A binder at this site on the DUF882 domain-containing protein from Comamonadaceae had to cover aromatic and aliphatic side chains while accommodating the arginines, aspartates and exposed backbone groups among them. All structures and outcomes here were computed, not measured in a laboratory.

Target sequence: MPPAFAGGQTDFWSKPRRVWLQRRVAGRIEEVNEVYFADGQLLRDPYIRACRLLRDVRAGEAVQMSPVLLDILCGIQGVAIAHGIDRPLITNSGYRSPKTNSATEGAAKNSLHMQGRAWDGRMPDYPAKMLAQIAQYLQGGGVGLYVASNFCHVDDGRLRTWRGA

Starting minibinder, 73 residues: DFEYDIDNERYKQSIIVQALRREFIRKLKRQSLKKGDLAEFEEKSDKINDIVEEALKTEDYSNLVEKLKEVLK

Here is the predicted structure of the unmutated complex.
């Protein structure tokens, strides 16, 4: 099985992968809903648009996000779609600069957000616990569940799970 | 804006390496559950994660499977 979602091994490398991301920035909704990988290759412009959405808004800085992180997010949406849940991933945080990270309550010193390898967010009208369960099922990396804040942390790093507030 | 620098071979390698980590963590979990030894699972999981993260950082995969198998002994 490919690490990001179910399917044949040939299908993983040959099938288009799509991600649907949203984010509120200064009262406006930014959105990416497009194929970012096809024909064995990352597609430059869609990938760059996804990286821009996932930028550090506080610092106004974008980095090249891990494409494996995008694969995990794609897989999460794929599992949800298979269960009749076709909704965007609402982004709380993607890349965090060192300054933004140090100013973020509860952020780890060596946060994978500072490497462009992590995403915090939710799906509309969908419990963060359910989103975390999908992420844990995929075993793509770390998964953090923040029940009170109703969001999930997903990264492409060490396989681990935790709970926060 | 950032400078685009995508290496599709590096990307494909990282997917393969992370799939290996998933497989070895699953094997370790089965072994540790059979023994009922949570501390061993946690210790060896950390070792597997360390080996994989170092391989990804250095892009040196030459002994990766051997190192991972050694953890499961």
């Amino acid at each position: 099985m490919p690490p990001a979602f179910a399917g044949g091994q040939t299908d993983f490398w040959s099938k288009p992968r799509r991600v649907w991301l949203q984010r509120r920035v200064a009262g406006r909704i930014e959105e990416v809903n497009e194929v970012y990988f096809a024909d064995g290759q990352l597609l430059r412009d869609p990938y760059i648009r996804a990286c821009r959405l996932l930028r550090d808004v506080r610092a106004g800085e974008a980095v090249q996000m891990s494409p494996v992180l995008l694969d995990i997010l794609c897989g999460i949406q794929g599992v949800a779609i298979a269960h009749g849940i076709d909704r965007p991933l609402i982004t709380n945080s993607g890349y965090r600069s060192p300054k933004t990270n140090s100013a973020t309550e509860g952020a780890a010193k060596n946060s994978l957000h500072m490497q462009g390898r992590a995403w915090d967010g939710r799906m509309p009208d969908y419990p963060a616990k359910m989103l975390a369960q999908i992420a844990q099922y995929l075993q793509g990396g770390g998964v953090g569940l923040y029940v009170a804040s109703n969001f999930c942390h997903v990264d492409d790093g060490r396989l681990r799970t935790w709970r926060g507030a | 804006d950032f400078e685009y620098d995508i290496d599709n071979e590096r990307y494909k390698q990282s997917i393969i390496v992370q799939a290996l980590r998933r497989e070895f963590i699953r094997k370790l979990k089965r072994q540790s559950l059979k023994k009922g030894d949570l501390a061993e699972f946690e210790e060896k999981s950390d070792k597997i994660n360390d080996i994989v993260e170092e391989a990804l950082k250095t892009e040196d995969y030459s002994n990766l499977v051997e190192k991972l198998k050694e953890v499961l002994k």

The binder met the target through an N-terminal loop and two helices. Each round mutated the working design, the best variant up to that point, and only improvements were carried forward.

Round 1 tested Y11→W in helix 1, where the tyrosine hydrogen-bonded to target R17 and D71 and lay among F37, L42, P67 and V68. Predicted affinity for the target worsened sharply. Tryptophan kept contact with target F37, L42 and P67 but made no hydrogen bonds, suggesting that its larger ring fitted the pocket poorly.

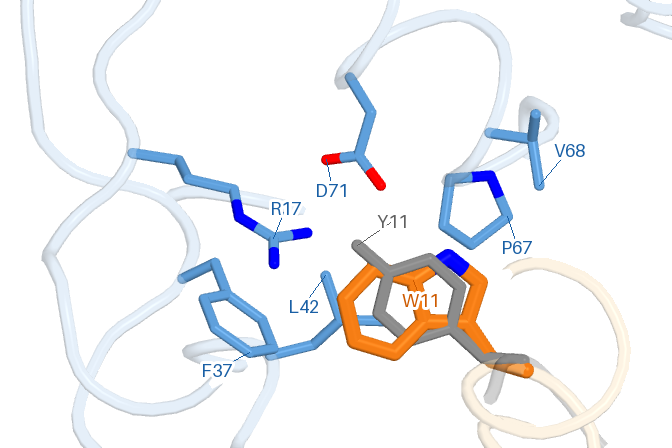
Binder Y11→W, with the old side chain gray, the new one orange, and target R17, F37, L42, P67, V68 and D71 blue. Here and below, any dashes link polar atoms that lie close in one sampled model; only those that persist from model to model count as bonds in the text.

Round 2 made I6→T at a loop residue that rested against target L42 and Y47. Relative to the working design, the variant was predicted to bind worse. Threonine made no lasting contact, probably being too small and polar for this hydrophobic patch.

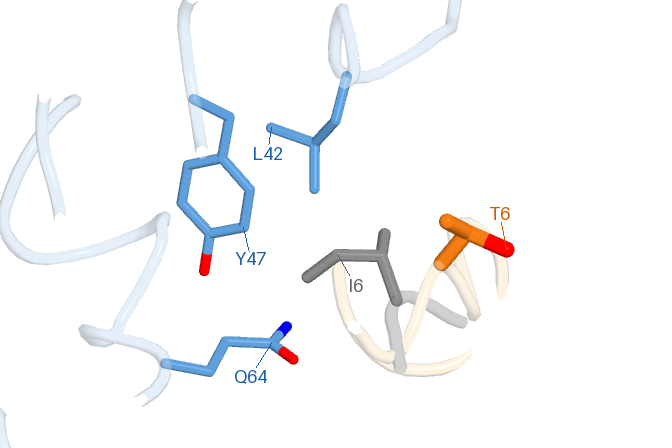
I6→T beside target L42, Y47 and Q64.

Round 3 paired Y4→D in the loop with E53→Y in helix 2. Y4 had touched target R44, Y47 and I48, while E53 formed a salt bridge with target R117 and touched R158. The computed binding verdict was unfavorable. D4 made only a backbone hydrogen bond to target Q64, Y53 lay against target G157 and R158, and binder D1 lost its salt bridge to target R52. Lost packing or charge pairing may have contributed, but the mutations' effects could not be separated.

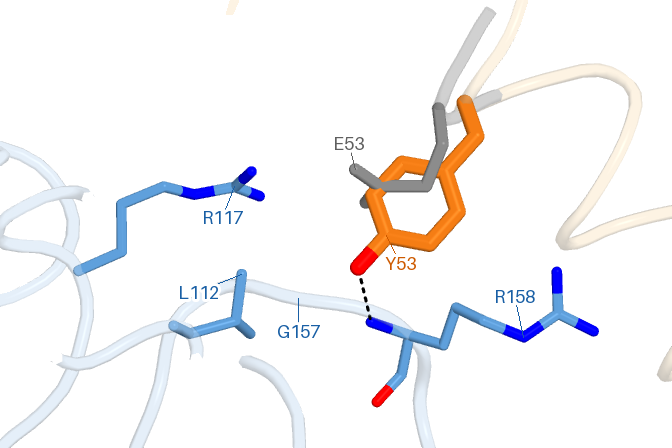
E53→Y beside target R117, G157 and R158.

Round 4 introduced N49→Q in helix 2, where asparagine touched target R158 and hydrogen-bonded to the L159 backbone. The mutation appeared to leave predicted affinity higher, and it entered the working design. Glutamine kept those interactions and also packed against target L159, plausibly through the reach of its extra methylene. Elsewhere, binder R21 gained a hydrogen bond to the target G140 backbone, and binder E53 lost its salt bridge.

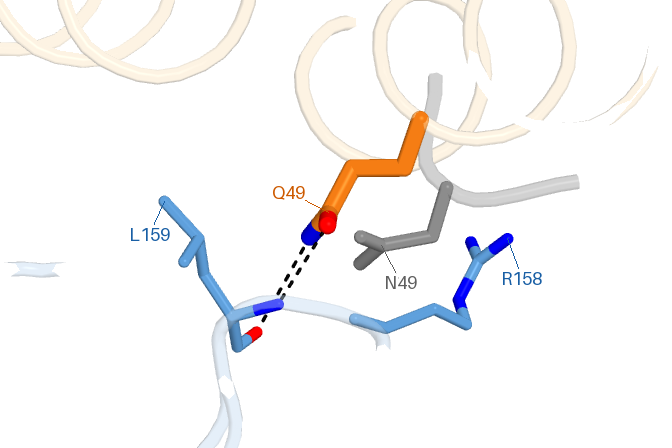
N49→Q beside target R158 and L159.

Round 5 repeated Y11→W in this new background, again replacing the tyrosine bonded to target R17 and D71. Modelled affinity fell steeply. The indole touched only target L42, S66 and P67, consistent with a ring too bulky to sit where tyrosine had.

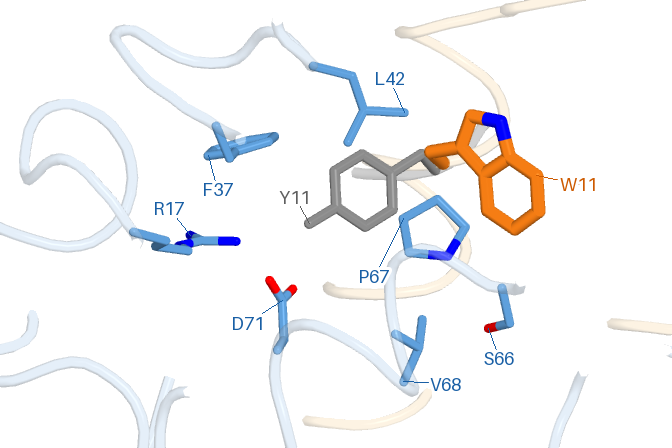
Y11→W beside target R17, L42, S66, P67 and D71.

Round 6 combined D1→E, at the loop residue paired with target R52, and Q49→Y, at the glutamine against target R158 and L159. The variant was predicted to bind far worse than the working design. E1 preserved the salt bridge, whereas Y49 touched target G157 and R158 and lost its packing and hydrogen bond with L159. Binder R21 also left that leucine. Disruption around target L159 was a plausible cause, although neither mutation was tested alone.

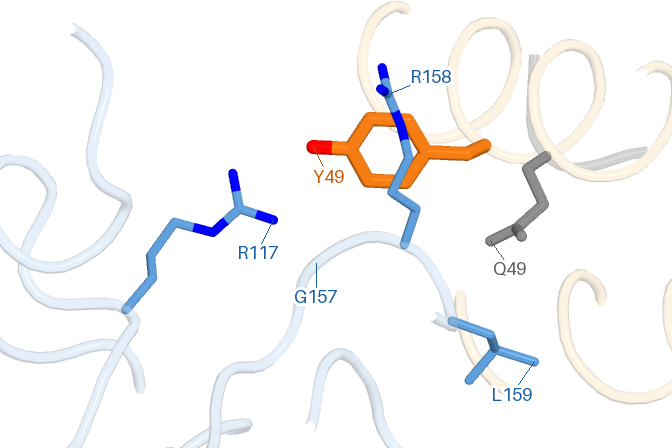
Q49→Y beside target G157, R158 and L159.

Round 7 made I15→V and R22→V in helix 1, where I15 touched target F12 and W13 and R22 touched target Q139. For this pair the predicted effect on binding was favorable, and both were retained. The valines kept those contacts, and V15 added target P3. Compact nonpolar side chains may have suited these surfaces, but neither mutation could be credited individually.

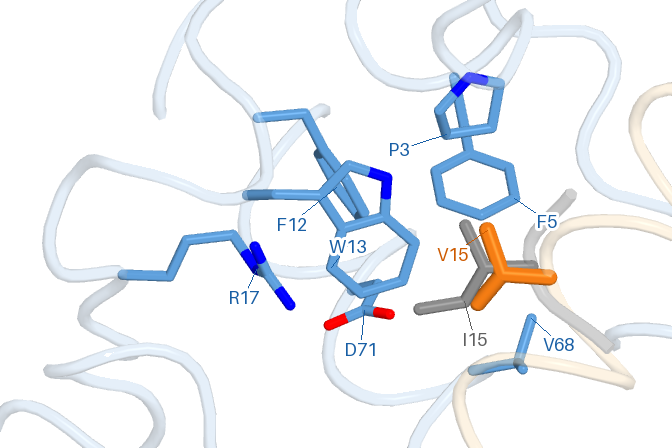
I15→V beside target P3, F12 and W13.

Round 8 tested K12→F in helix 1, where lysine lay against target W13 and hydrogen-bonded to the G40 backbone. This seemed to leave computed affinity where it was. Phenylalanine retained only the contact with target W13, where aromatic packing perhaps offset the lost bond.

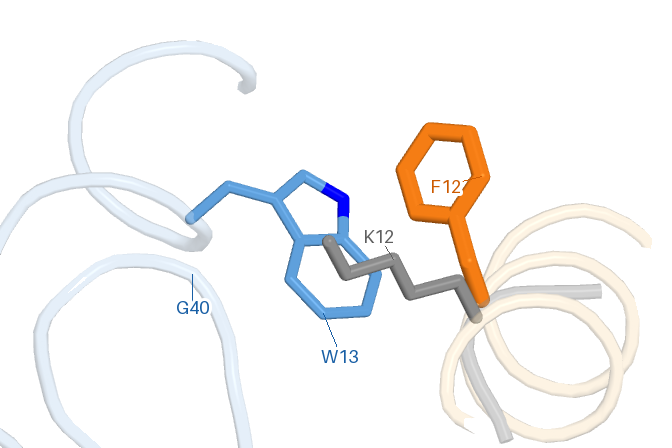
K12→F beside target W13 and G40.

Round 9 made Q18→N, shortening a helix 1 side chain that hydrogen-bonded to the backbone of target D156. Predicted affinity was maintained. Asparagine lost the bond and only grazed target V68, implying that this bond alone contributed little.

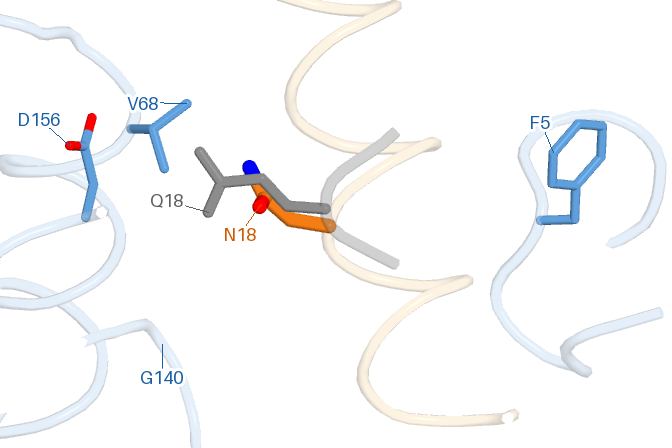
Q18→N beside target V68 and D156.

Round 10 combined Y4→S and Y11→M. Y4 had touched target R44, Y47, I48 and Q64, and Y11 had filled its pocket beside target R17 and D71. The variant was expected to bind about as well as the working design. The binder shifted, with S4 making a backbone hydrogen bond to target Q64 and M11 meeting target Y47, Q64 and P67. Flexible methionine may have allowed an adjustment that tryptophan could not, so lost hydrogen bonds alone probably did not explain rounds 1 and 5.

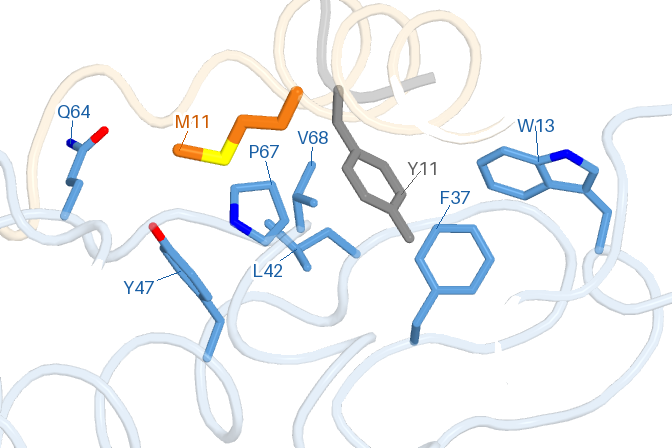
Y11→M beside target L42, Y47, Q64 and P67.

Round 11 introduced Q18→R at the glutamine bonded to the target D156 backbone. The modelled binding verdict was favorable, and R18 joined the working design. Arginine kept that bond, packed against target V68 and D156, and formed a salt bridge with D156. Its length and charge apparently outweighed any repulsion from nearby target R117.

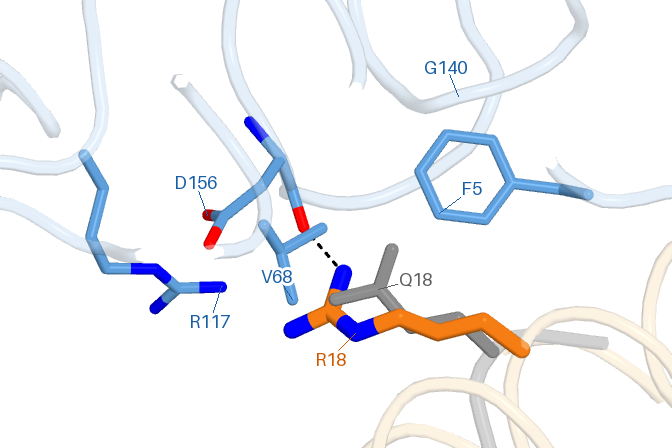
Q18→R beside target V68, R117 and D156.

Round 12 paired Y4→D with D50→G, removing the loop ring against target R44, Y47 and I48 and a helix 2 salt bridge to target R158. Predicted affinity appeared essentially unchanged. D4 made backbone hydrogen bonds to target R44 and Q64, while G50 scarcely reached target R158. A restored salt bridge between binder E53 and target R117 may have helped compensate.

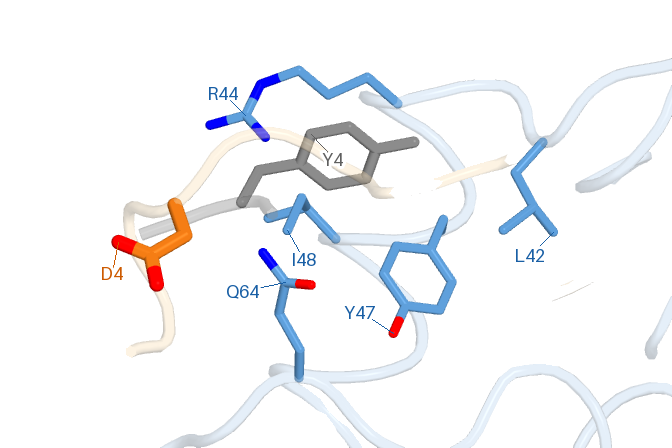
Y4→D beside target R44, Y47, I48 and Q64.

Round 13 tested K12→R at the lysine contacting target W13 and G40. Computed affinity held steady. Arginine reproduced the packing and the backbone hydrogen bond, as might be expected of another long, positive side chain.

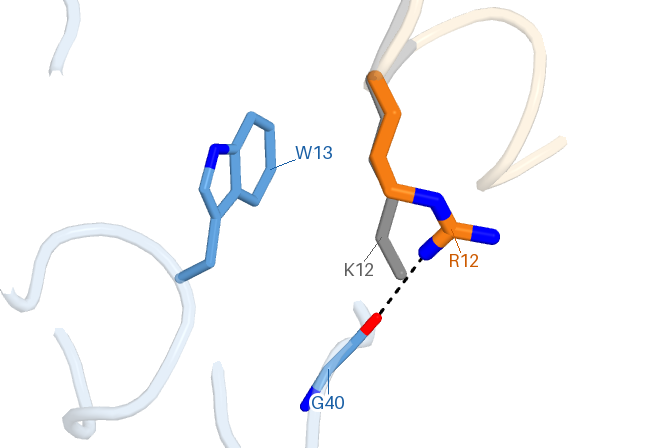
K12→R beside target W13 and G40.

Round 14 made F2→W in the loop, where phenylalanine lay among target I48, C51, A62, V63 and Q64. Relative to the working design, predicted binding was similar. Tryptophan kept all of these except I48, and binder D1 lost its salt bridge. This surface seemed to have room for a larger ring.

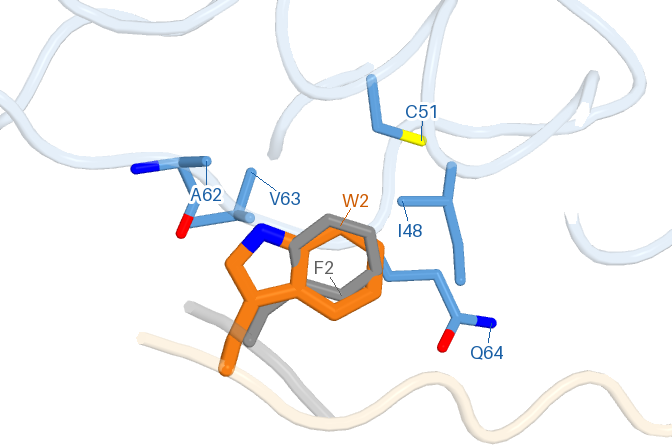
F2→W beside target I48, C51, A62, V63 and Q64.

Round 15 introduced D1→Y at the aspartate paired with target R52. The computed verdict on binding was neutral. Tyrosine found no stable partner, and neighboring binder F2 lost contacts while Y4 and I6 gained some. The terminal salt bridge appeared dispensable.

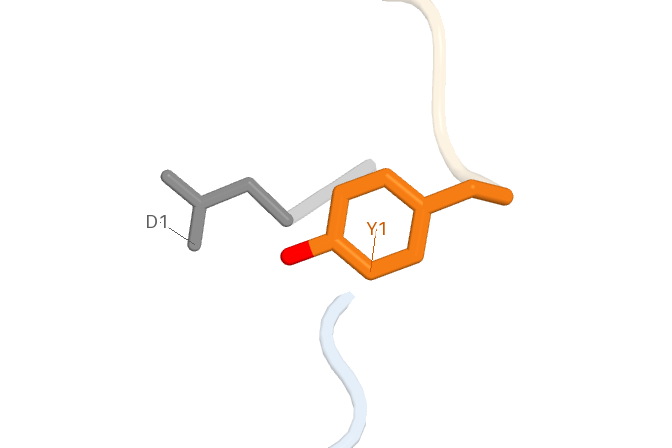
D1→Y, with the old binder overlaid on the new pose and no target residue near enough to draw.

Round 16 tested D50→I at the aspartate paired with target R158. The mutation seemed to leave modelled affinity at about the same level. Isoleucine did not engage the target consistently, suggesting, as in round 12, that this salt bridge was not required.

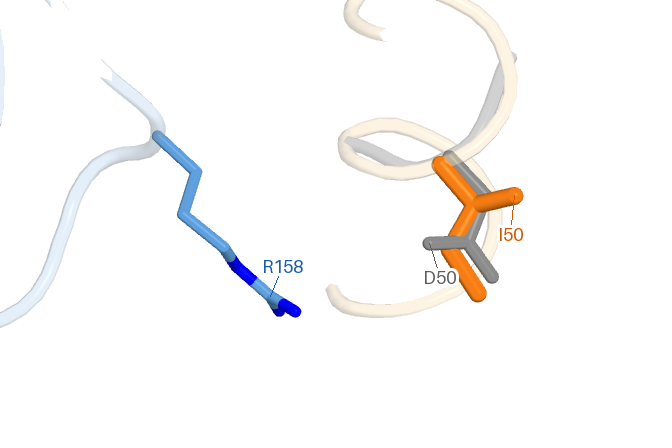
D50→I beside target R158.

Round 17 made E53→Y alone, at a glutamate that by then only touched target R158. Predicted affinity was maintained, although tyrosine held no persistent contact. Both mutations from round 3 had thus been tolerated in later backgrounds, a difference the contacts did not clearly explain.

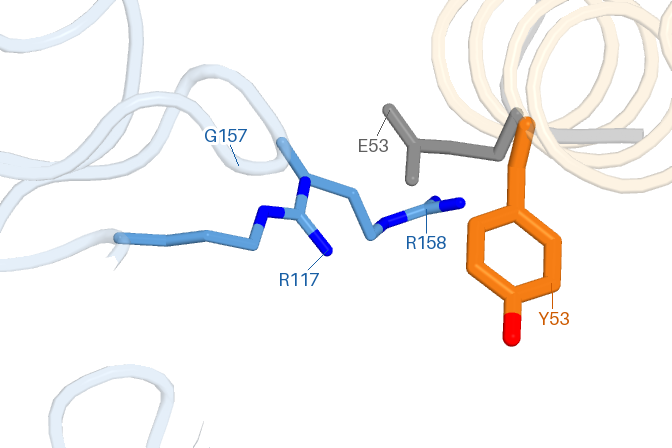
E53→Y beside target R117, G157 and R158.

Round 18 introduced L56→E at a helix 2 position with no regular target partner. The variant was predicted to bind much like the working design. Glutamate also stayed off the interface. Binder R18 lost its salt bridge to target D156, perhaps balanced by new helix 1 contacts with target W13, G40 and G140.

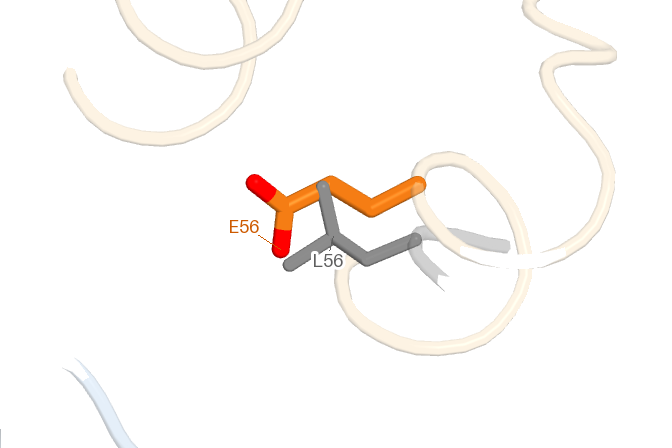
L56→E, with no target residue near enough to draw.

Round 19 tested R26→K in helix 1, where arginine hydrogen-bonded to target Q139. The predicted effect on binding was neutral. Lysine only brushed that glutamine, so the bond probably mattered little.

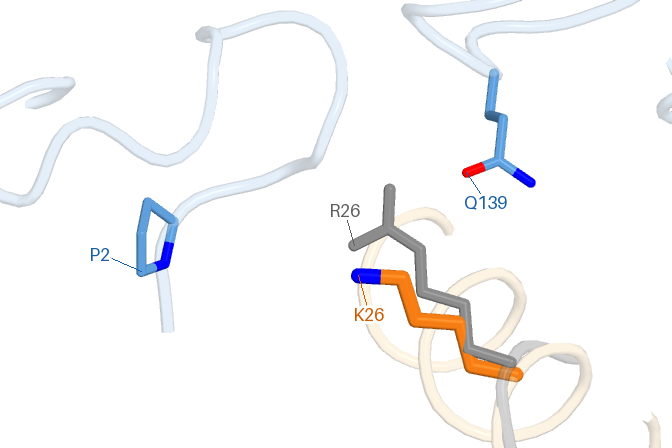
R26→K beside target P2 and Q139.

The best design overall came from round 11 and carried I15→V, Q18→R, R22→V and N49→Q. It was predicted to bind far better than the starting design, and its interface was modelled with confidence.

Final sequence: DFEYDIDNERYKQSVIVRALRVEFIRKLKRQSLKKGDLAEFEEKSDKIQDIVEEALKTEDYSNLVEKLKEVLK

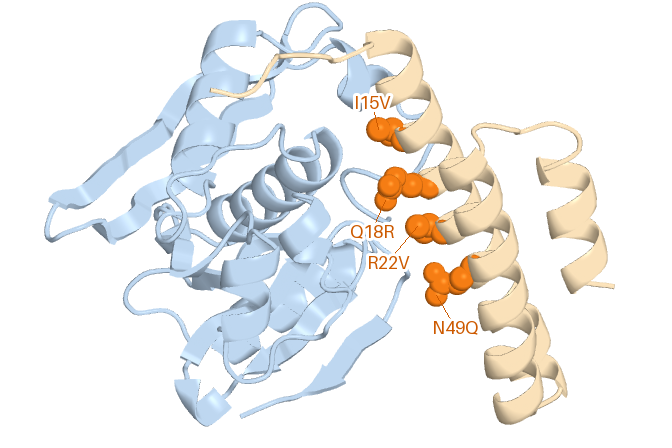
The final complex, with the target pale blue, the binder pale orange, and side chains that differ from the start as orange spheres.

Taken together, the predictions favored hydrophobic packing combined with polar side chains long enough to reach target D156 to L159. In the binder's loop, this meant isoleucine at position 6 against target L42 and Y47, with either phenylalanine or tryptophan at position 2. In helix 1, it meant tyrosine at 11 beside target R17 and D71, arginine at 18 against target D156, and valines at 15 and 22, which were assessed only together. In helix 2, it meant glutamine at 49, both packed against and hydrogen-bonded to target L159.

Binder positions 1, 4, 12, 26, 50, 53 and 56 accepted substitutions in at least one background without predicted gain, as did position 11 when methionine came with Y4→S and a shifted pose. The predictions disfavored threonine at 6 and the pairing of Y4→D with E53→Y, and weighed most heavily against tryptophan at 11 and Q49→Y combined with D1→E.